Designing a minibinder for an archaeal hypoxanthine/guanine phosphoribosyltransferase

The surface this binder covers includes two strands bearing valine, methionine and tyrosine side chains, a loop that presents another tyrosine, and several polar and charged residues. It belongs to an archaeal hypoxanthine/guanine phosphoribosyltransferase, and the binder is a helical protein of 67 residues. All structures here are computed models of the two proteins together, and every binding outcome is a prediction rather than a measurement.

Target sequence: MLERLKKSLEDAPVVSMGDYQYFVHPITDGVPRMNPALLREVLDAVVRAADLHCDVILAPEAMGIPLVVPISLRTGIPYVVVRKRCYSLPGEVSVKQVTGYSEKDMFINDIKSGDRVVIIDDVISTGGTLRAMVQALKTMGAEIVDIVVVVEKVGHKENLEEELGVHIKTLVKVEVRNGQVNLVT

Starting binder, the first working design: SKEETKADWEETQKLAKQLGESKDAKKMKFFISKADEKGADAAEIKQLLKLVKEVKAKDEAERAARQ

A model of the two together, with the target as the first chain:
């Protein structure tokens, strides 16, 4: 199950400087080249895992887009992208992604009170993007039906779930050790 | 503290703008860009600040050695 994803993650290039390490993968970064068979495997798994009884799918730019577009086409469910750009449309909600060093604005358009929303994202690391999205949806009075994330970087999901009062489904869990991506169970 | 982390981040970005086009400089800019995009905790930012200083010093030393 998810054999292409798991192998491609284990084989992913790791950029390192000192002890700081970052893996690069087509699902999470859009490079290297995306194999359509890999993408199909991931999309099938997301659709299988997600409760899609919803009005709209919400995904953040940039790497949520390659997931949400084909899912929308397969399911007939419309989607909205969380943007880093303000459009000033009526009903636009701004949300701050707050870290220990900065605040960044993100913008959600065309989600209404009472909408049933599924969140789909490529990766969770510190969880700041998901935190902002969940908080915004709750403030708008939207219902969060499900949250599905393809790749979980070890260390942050459970604390975020507790903080936000949500369950986050992740398909694979990874860590980077000694220049190598390792799958975690 | 939050104030210390913000100051460390601002210094990290300032130093990154001073880097040239060496392989290490490009790699350092990549890590800083990723931290900006995805968020980084205080420990990560301290590590990035240390690394950018090391890259800057190394590149300056290599430049001097070639002259």
């Amino acid at each position: 199950m998810l054999e292409r994803l798991k192998k491609s993650l284990e084989d992913a290039p790791v950029v390192s400087m000192g002890d700081y390490q970052y893996f690069v993968h087509p699902i999470t970064d859009g490079v290297p080249r995306m194999n359509p068979a890999l993408l199909r495997e991931v999309l099938d798994a997301v659709v299988r895992a997600a409760d899609l009884h919803c009005d709209v799918i919400l995904a953040p730019e940039a790497m949520g887009i390659p997931l949400v577009v084909p899912i929308s086409l397969r399911t007939g469910i419309p989607y909205v992208v969380v943007r880093k750009r303000c459009y000033s449309l009526p009903g636009e909600v701004s949300v701050k992604q707050v870290t220990g060093y900065s605040e960044k604005d993100m913008f959600i358009n065309d989600i209404k009170s009472g909408d049933r929303v599924v969140i789909i994202d490529d990766v969770i690391s510190t969880g700041g993007t998901l935190r902002a999205m969940v908080q915004a949806l709750k403030t708008m009075g939207a219902e969060i039906v499900d949250i599905v994330v393809v790749v979980e970087k070890v260390g942050h999901k459970e604390n975020l779930e507790e903080e936000l009062g949500v369950h986050i489904k992740t398909l694979v869990k990874v860590e980077v050790r000694n220049g190598q991506v390792n799958l975690v169970t | 503290s939050k104030e210390e982390t913000k100051a460390d981040w601002e210094e990290t970005q300032k130093l990154a703008k001073q880097l040239g086009e060496s392989k290490d400089a490009k790699k350092m800019k990549f890590f800083i860009s990723k931290a900006d995009e995805k968020g980084a905790d205080a420990a990560e930012i301290k590590q990035l600040l240390k690394l950018v200083k090391e890259v800057k010093a190394k590149d300056e030393a290599e430049r001097a050695a070639r002259q």

1. What happens on changing Lys27 to Thr in binder helix 2, where the lysine lies against target Val15 and Met17 and hydrogen-bonds to the Ser16 backbone? Predicted binding is improved, and this candidate becomes the working design. Thr27 keeps only the Met17 contact, and binder Met28 loses its own contact with Met17. However, binder Lys38 gains a hydrogen bond to the target Thr28 backbone and a salt bridge with Asp122, while binder Leu51 reaches target Tyr20. The shorter side chain may let the binder settle differently.

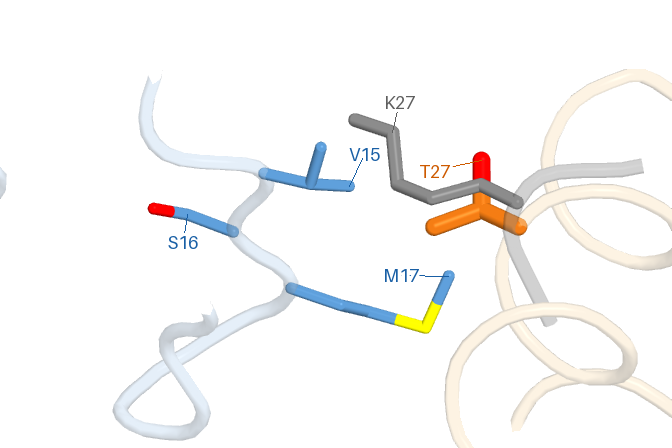
Lys27 to Thr, with the old side chain in gray, the new one in orange, and target Val15, Ser16 and Met17 in blue. Only one of the repeated predictions is pictured each time, with dashes for its possible hydrogen bonds; only those that persist from model to model count as bonds in the text.

2. Binder Leu51, in helix 3, rests on target Met17 and Tyr20, so what does Leu51 to Lys do? The candidate scores far below the working design and is dropped. Its placement on the target is too uncertain to read contacts from, but a charge plausibly suits this nonpolar patch poorly.

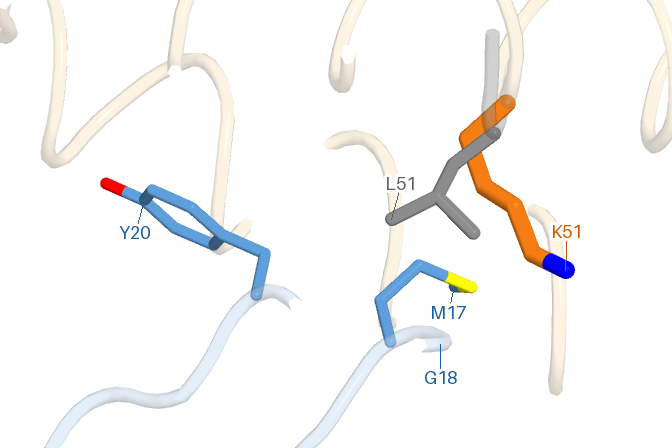
Leu51 to Lys, with target Met17, Gly18 and Tyr20.

3. How does Gln47 to Met fare, at a helix 3 position that touches target Tyr20? Predicted binding is essentially unchanged, so the mutation is not kept. Methionine touches target Asp19 as well as Tyr20, and binder Lys38 gains a salt bridge with target Asp29. Extra contacts need not bring a benefit.

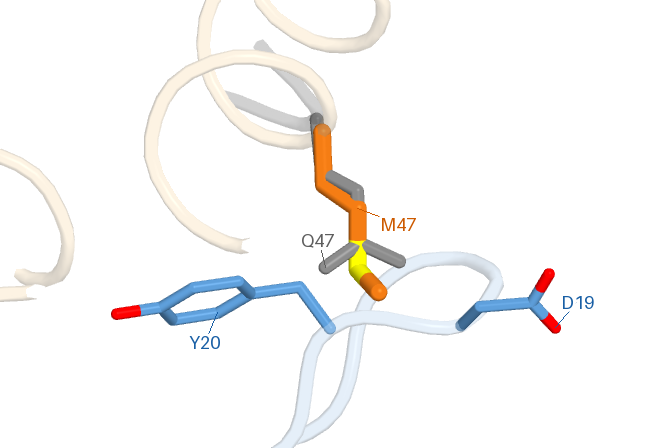
Gln47 to Met, with target Asp19 and Tyr20.

4. What follows from Asp41 to Ser, in a binder loop where the aspartate only grazes target Thr126 and His156? Predicted binding is greatly reduced, and Asp41 stays. No reliable arrangement of the complex emerges. Such light contacts do not explain the loss; the aspartate may help shape the turn between helices 2 and 3.

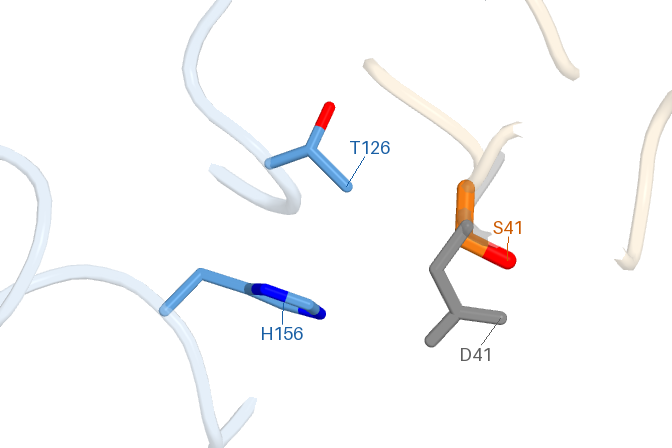
Asp41 to Ser, with target Thr126 and His156.

5. What if Glu21 to Ser, at a loop position without lasting target contact, accompanies Gln47 to Leu, beside target Tyr20? The pair is predicted to strengthen binding, and both mutations enter the working design. Ser21 also makes no lasting contact, while Leu47 lies against target Asp19 and Tyr20. Binder Met28 regains target Met17, binder Lys38 pairs with target Asp29, and binder Leu51 leaves Tyr20. Leucine may suit the tyrosine ring, but neither mutation can be credited alone.

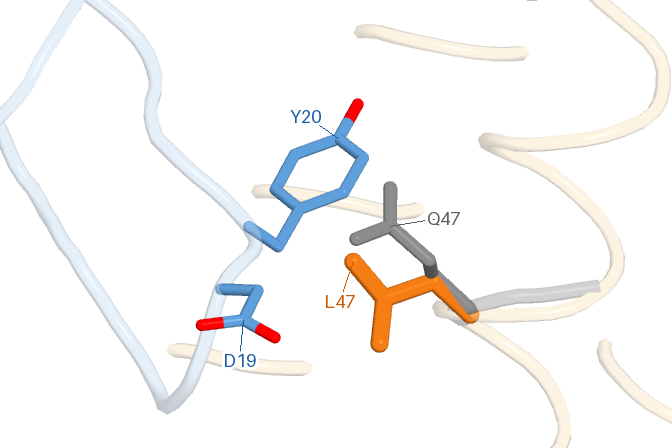
Gln47 to Leu, with target Asp19 and Tyr20.

6. In helix 2, Met28 touches target Met17, and Phe30 touches target Val15 and Tyr22; what comes of Met28 to Phe with Phe30 to Leu? This is a much poorer predicted binder, and it is set aside. Phe28 still meets Met17, but Leu30 keeps only Tyr22. Binder Lys38 trades its Asp29 salt bridge for contact with target Val123, and binder Leu51 regains target Tyr20. Lost coverage of Val15 or crowding by the new ring could be responsible.

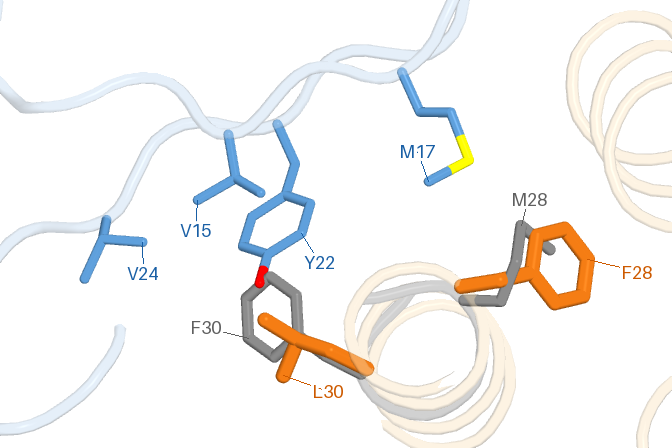
Met28 to Phe and Phe30 to Leu, with target Val15, Met17, Tyr22 and Val24.

7. With binder Asp41 now against target His156 and binder Leu51 against target Met17, what is the effect of Asp41 to Gly plus Leu51 to Tyr? Predicted binding is much weaker, so neither is kept. Gly41 only brushes target Thr126, while Tyr51 touches target Met17 and Gly18 and hydrogen-bonds to the Asp19 backbone. A loosened loop would fit the earlier serine result, though the bulky tyrosine may also contribute.

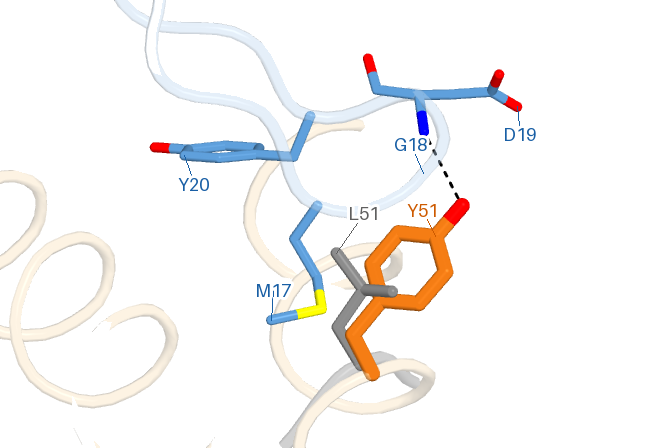
Leu51 to Tyr, with target Met17, Gly18, Asp19 and Tyr20.

8. What does Trp9 to Leu do in helix 1, where the tryptophan leans on target Tyr101? It is predicted to weaken binding, and Trp9 remains. Leucine still reaches Tyr101, while binder Lys34 loses its salt bridge with target Asp29. The smaller side chain probably offers the tyrosine less surface than the broad indole ring does.

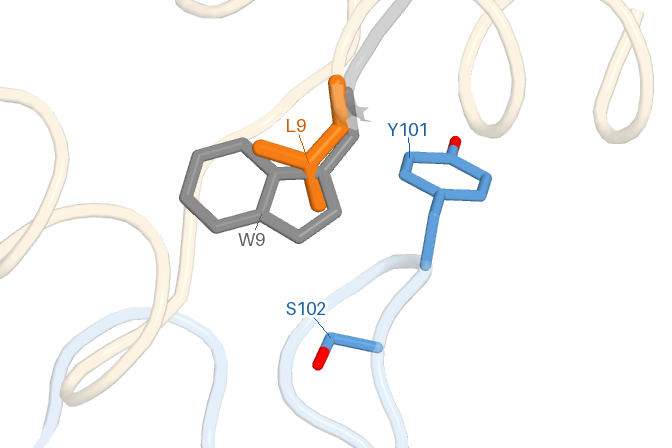
Trp9 to Leu, with target Tyr101 and Ser102.

9. How do Asp24 to Val and Glu37 to Met fare together in helix 2, where Asp24 rests on target Met17 and Glu37 skims target Lys84, Gln97 and Lys104? The candidate scores far below the working design and is discarded. Val24 hardly reaches Met17, and Met37 skims only Lys84 and Gln97. Looser packing, the removal of a negative charge near the target lysines, or both may account for this.

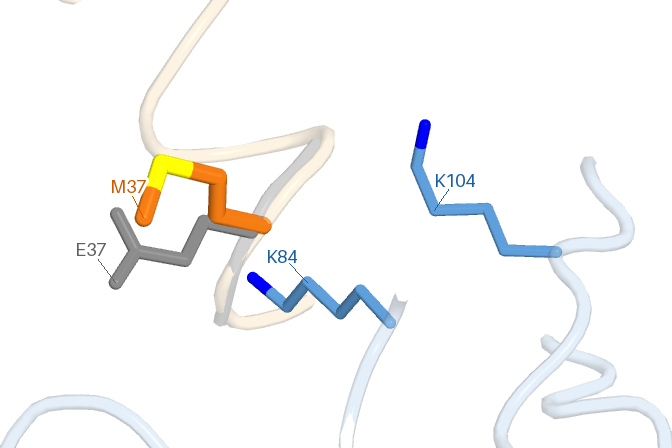
Glu37 to Met, with target Lys84 and Lys104.

10. Binder Phe31, in helix 2, spans target Val15, Ser16, Met17, Tyr20 and Tyr22, so what happens with Phe31 to Leu? Predicted binding is much stronger, and Leu31 joins the working design. It keeps Val15, Met17 and Tyr20 but gives up Ser16 and Tyr22. The contacts alone do not explain the gain; perhaps a compact nonpolar side chain fits against these strands with less strain.

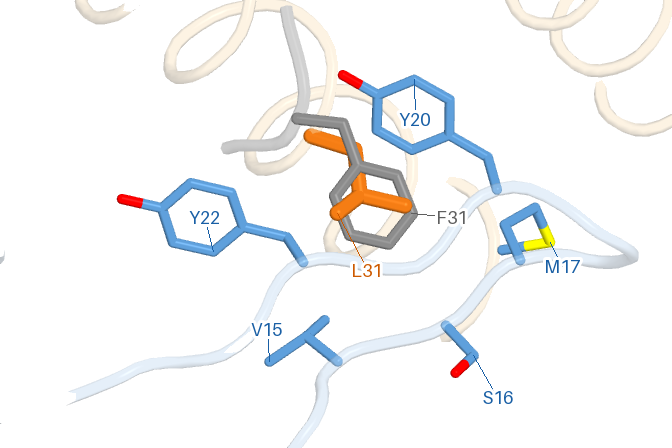
Phe31 to Leu, with target Val15, Ser16, Met17, Tyr20 and Tyr22.

11. What about Lys34 to Met, where the helix 2 lysine lies along target Tyr22 and forms a salt bridge with Asp29? The candidate scores about level with the working design, which retains lysine. Methionine preserves the Tyr22 contact without the salt bridge, suggesting that packing matters more than charge here.

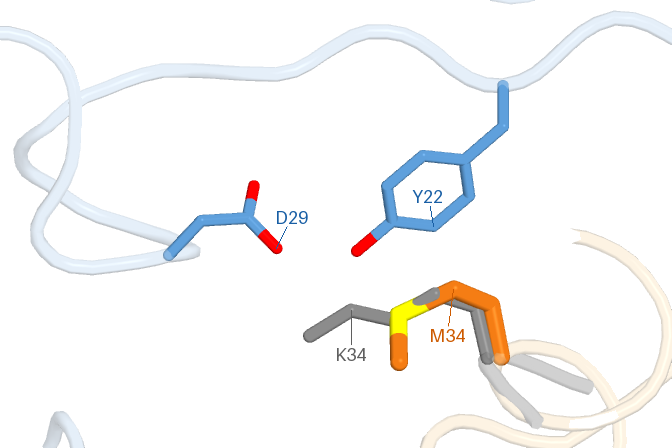
Lys34 to Met, with target Tyr22 and Asp29.

12. How does Leu47 to Phe play out in helix 3, where leucine meets target Asp19 and Tyr20? Predicted binding is sharply reduced, and Leu47 stays. Phenylalanine touches the same residues, so the contacts offer no explanation. Its larger, rigid ring may be harder to accommodate.

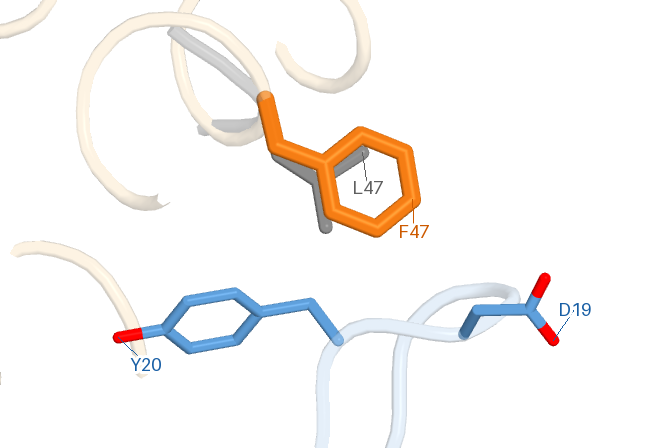
Leu47 to Phe, with target Asp19 and Tyr20.

13. Binder Lys6, in helix 1, touches target Tyr101. Binder Lys38, in helix 2, hydrogen-bonds to the target Thr28 backbone, pairs with Asp29 and makes a backbone hydrogen bond to Ser125. What results from Lys6 to Arg with Lys38 to Gln? The candidate is a poorer predicted binder and is not adopted. Arg6 keeps Tyr101, while Gln38 instead hydrogen-bonds to target Tyr22 and Lys153 and, through its backbone, Thr126. Binder Ala35 loses its backbone hydrogen bond to Tyr101, and binder Asp41 leaves target His156. Losing the charge at position 38 may matter, though the two mutations are not separated.

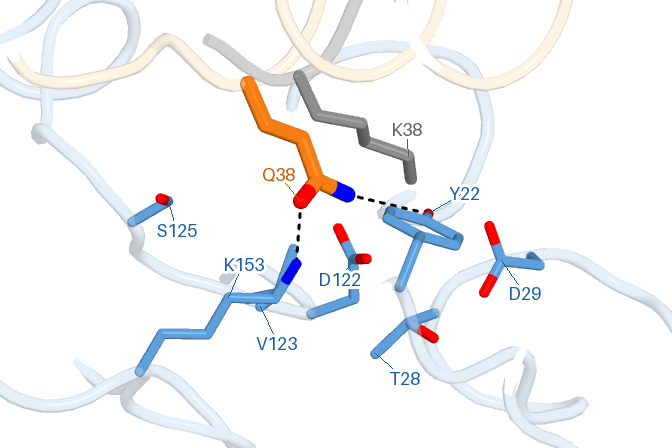
Lys38 to Gln, with target Tyr22, Thr28, Asp29, Asp122, Val123, Ser125 and Lys153.

14. What does Lys38 to Tyr do by itself, starting from the same bonds to target Thr28, Asp29 and Ser125? Predicted binding is weaker, so lysine is retained. Tyrosine sits against target Tyr22 and Val123, keeps the Thr28 hydrogen bond and makes a backbone hydrogen bond to Thr126. Like glutamine, it cannot form the salt bridge, which suggests that this site prefers a positive charge.

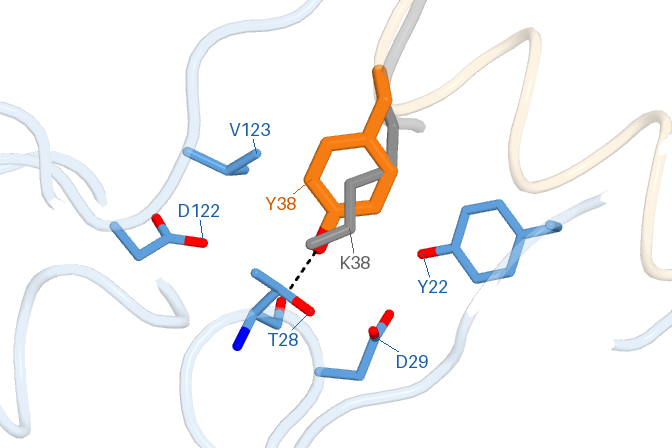
Lys38 to Tyr, with target Tyr22, Thr28, Asp29, Asp122 and Val123.

15. What is the effect of Leu47 to Tyr, at the helix 3 contact with target Asp19 and Tyr20? The candidate scores below the working design and is dropped. Tyrosine keeps both contacts and adds a hydrogen bond to the Asp19 backbone. That bond may partly offset an awkward ring, since the loss is smaller than with phenylalanine.

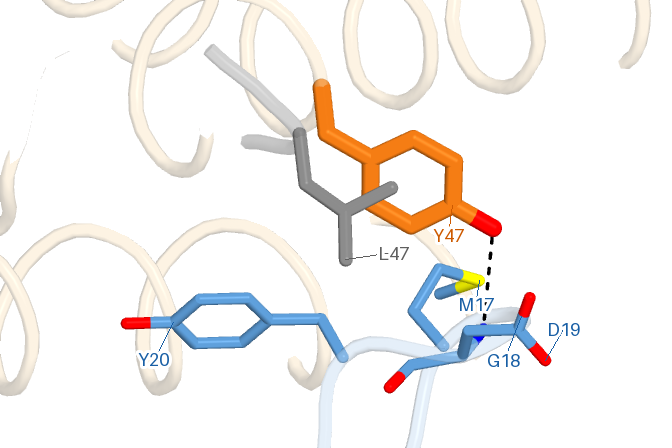
Leu47 to Tyr, with target Met17, Gly18, Asp19 and Tyr20.

16. Binder Trp9 lies on target Tyr101, and binder Glu37 lightly touches target Lys84 and Lys104; how does Trp9 to Met with Glu37 to Leu fare? Predicted binding is greatly reduced, and neither is carried forward. Met9 still meets Tyr101, Leu37 grazes both lysines and target Gln97, and binder Thr5 gains contact with target Gly100. The missing ring and the missing negative charge are both plausible causes.

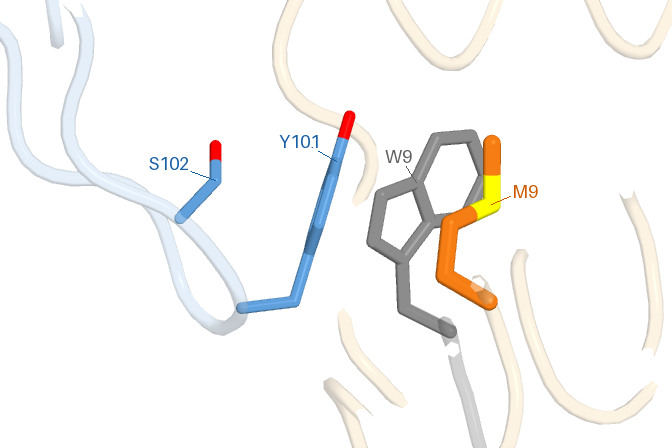
Trp9 to Met, with target Tyr101 and Ser102.

The best design overall is candidate 10, which carries Glu21 to Ser, Lys27 to Thr, Phe31 to Leu and Gln47 to Leu. It is a far better predicted binder than the starting design, and its interface is modeled with confidence.

Final sequence: SKEETKADWEETQKLAKQLGSSKDAKTMKFLISKADEKGADAAEIKLLLKLVKEVKAKDEAERAARQ

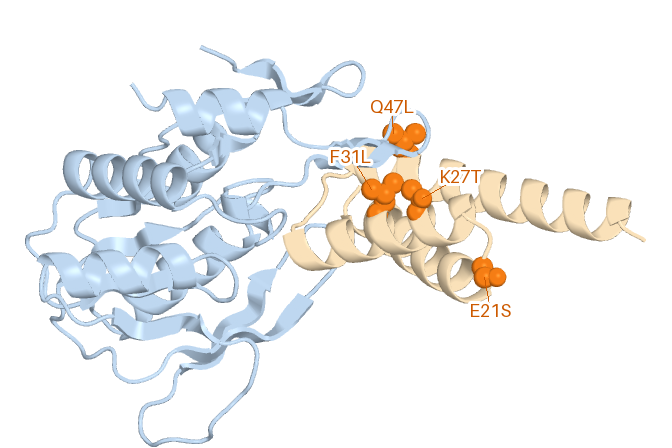
The whole final complex, with the target in pale blue, the binder in pale orange and side chains that differ from the start as orange spheres.

Over target Val15, Met17 and Tyr20, the predictions favor modestly sized, uncharged binder side chains: threonine at 27 and leucine at 31, 47 and 51. They disfavor phenylalanine at 31, aromatic rings at 47 and lysine at 51. Rings appear useful elsewhere, with binder Trp9 against target Tyr101 and, less certainly, binder Phe30 across target Val15 and Tyr22. Binder position 34 can cover Tyr22 with either lysine or methionine.

On the polar part of the site, the predictions favor a positive binder Lys38 beside target Asp29, and Asp41 in the binder loop. Binder Asp24 and Glu37 also seem worth keeping, although that evidence comes only from paired mutations. Avoid assuming that a lightly contacting residue is free to change, or that a larger side chain with more contacts will improve predicted binding.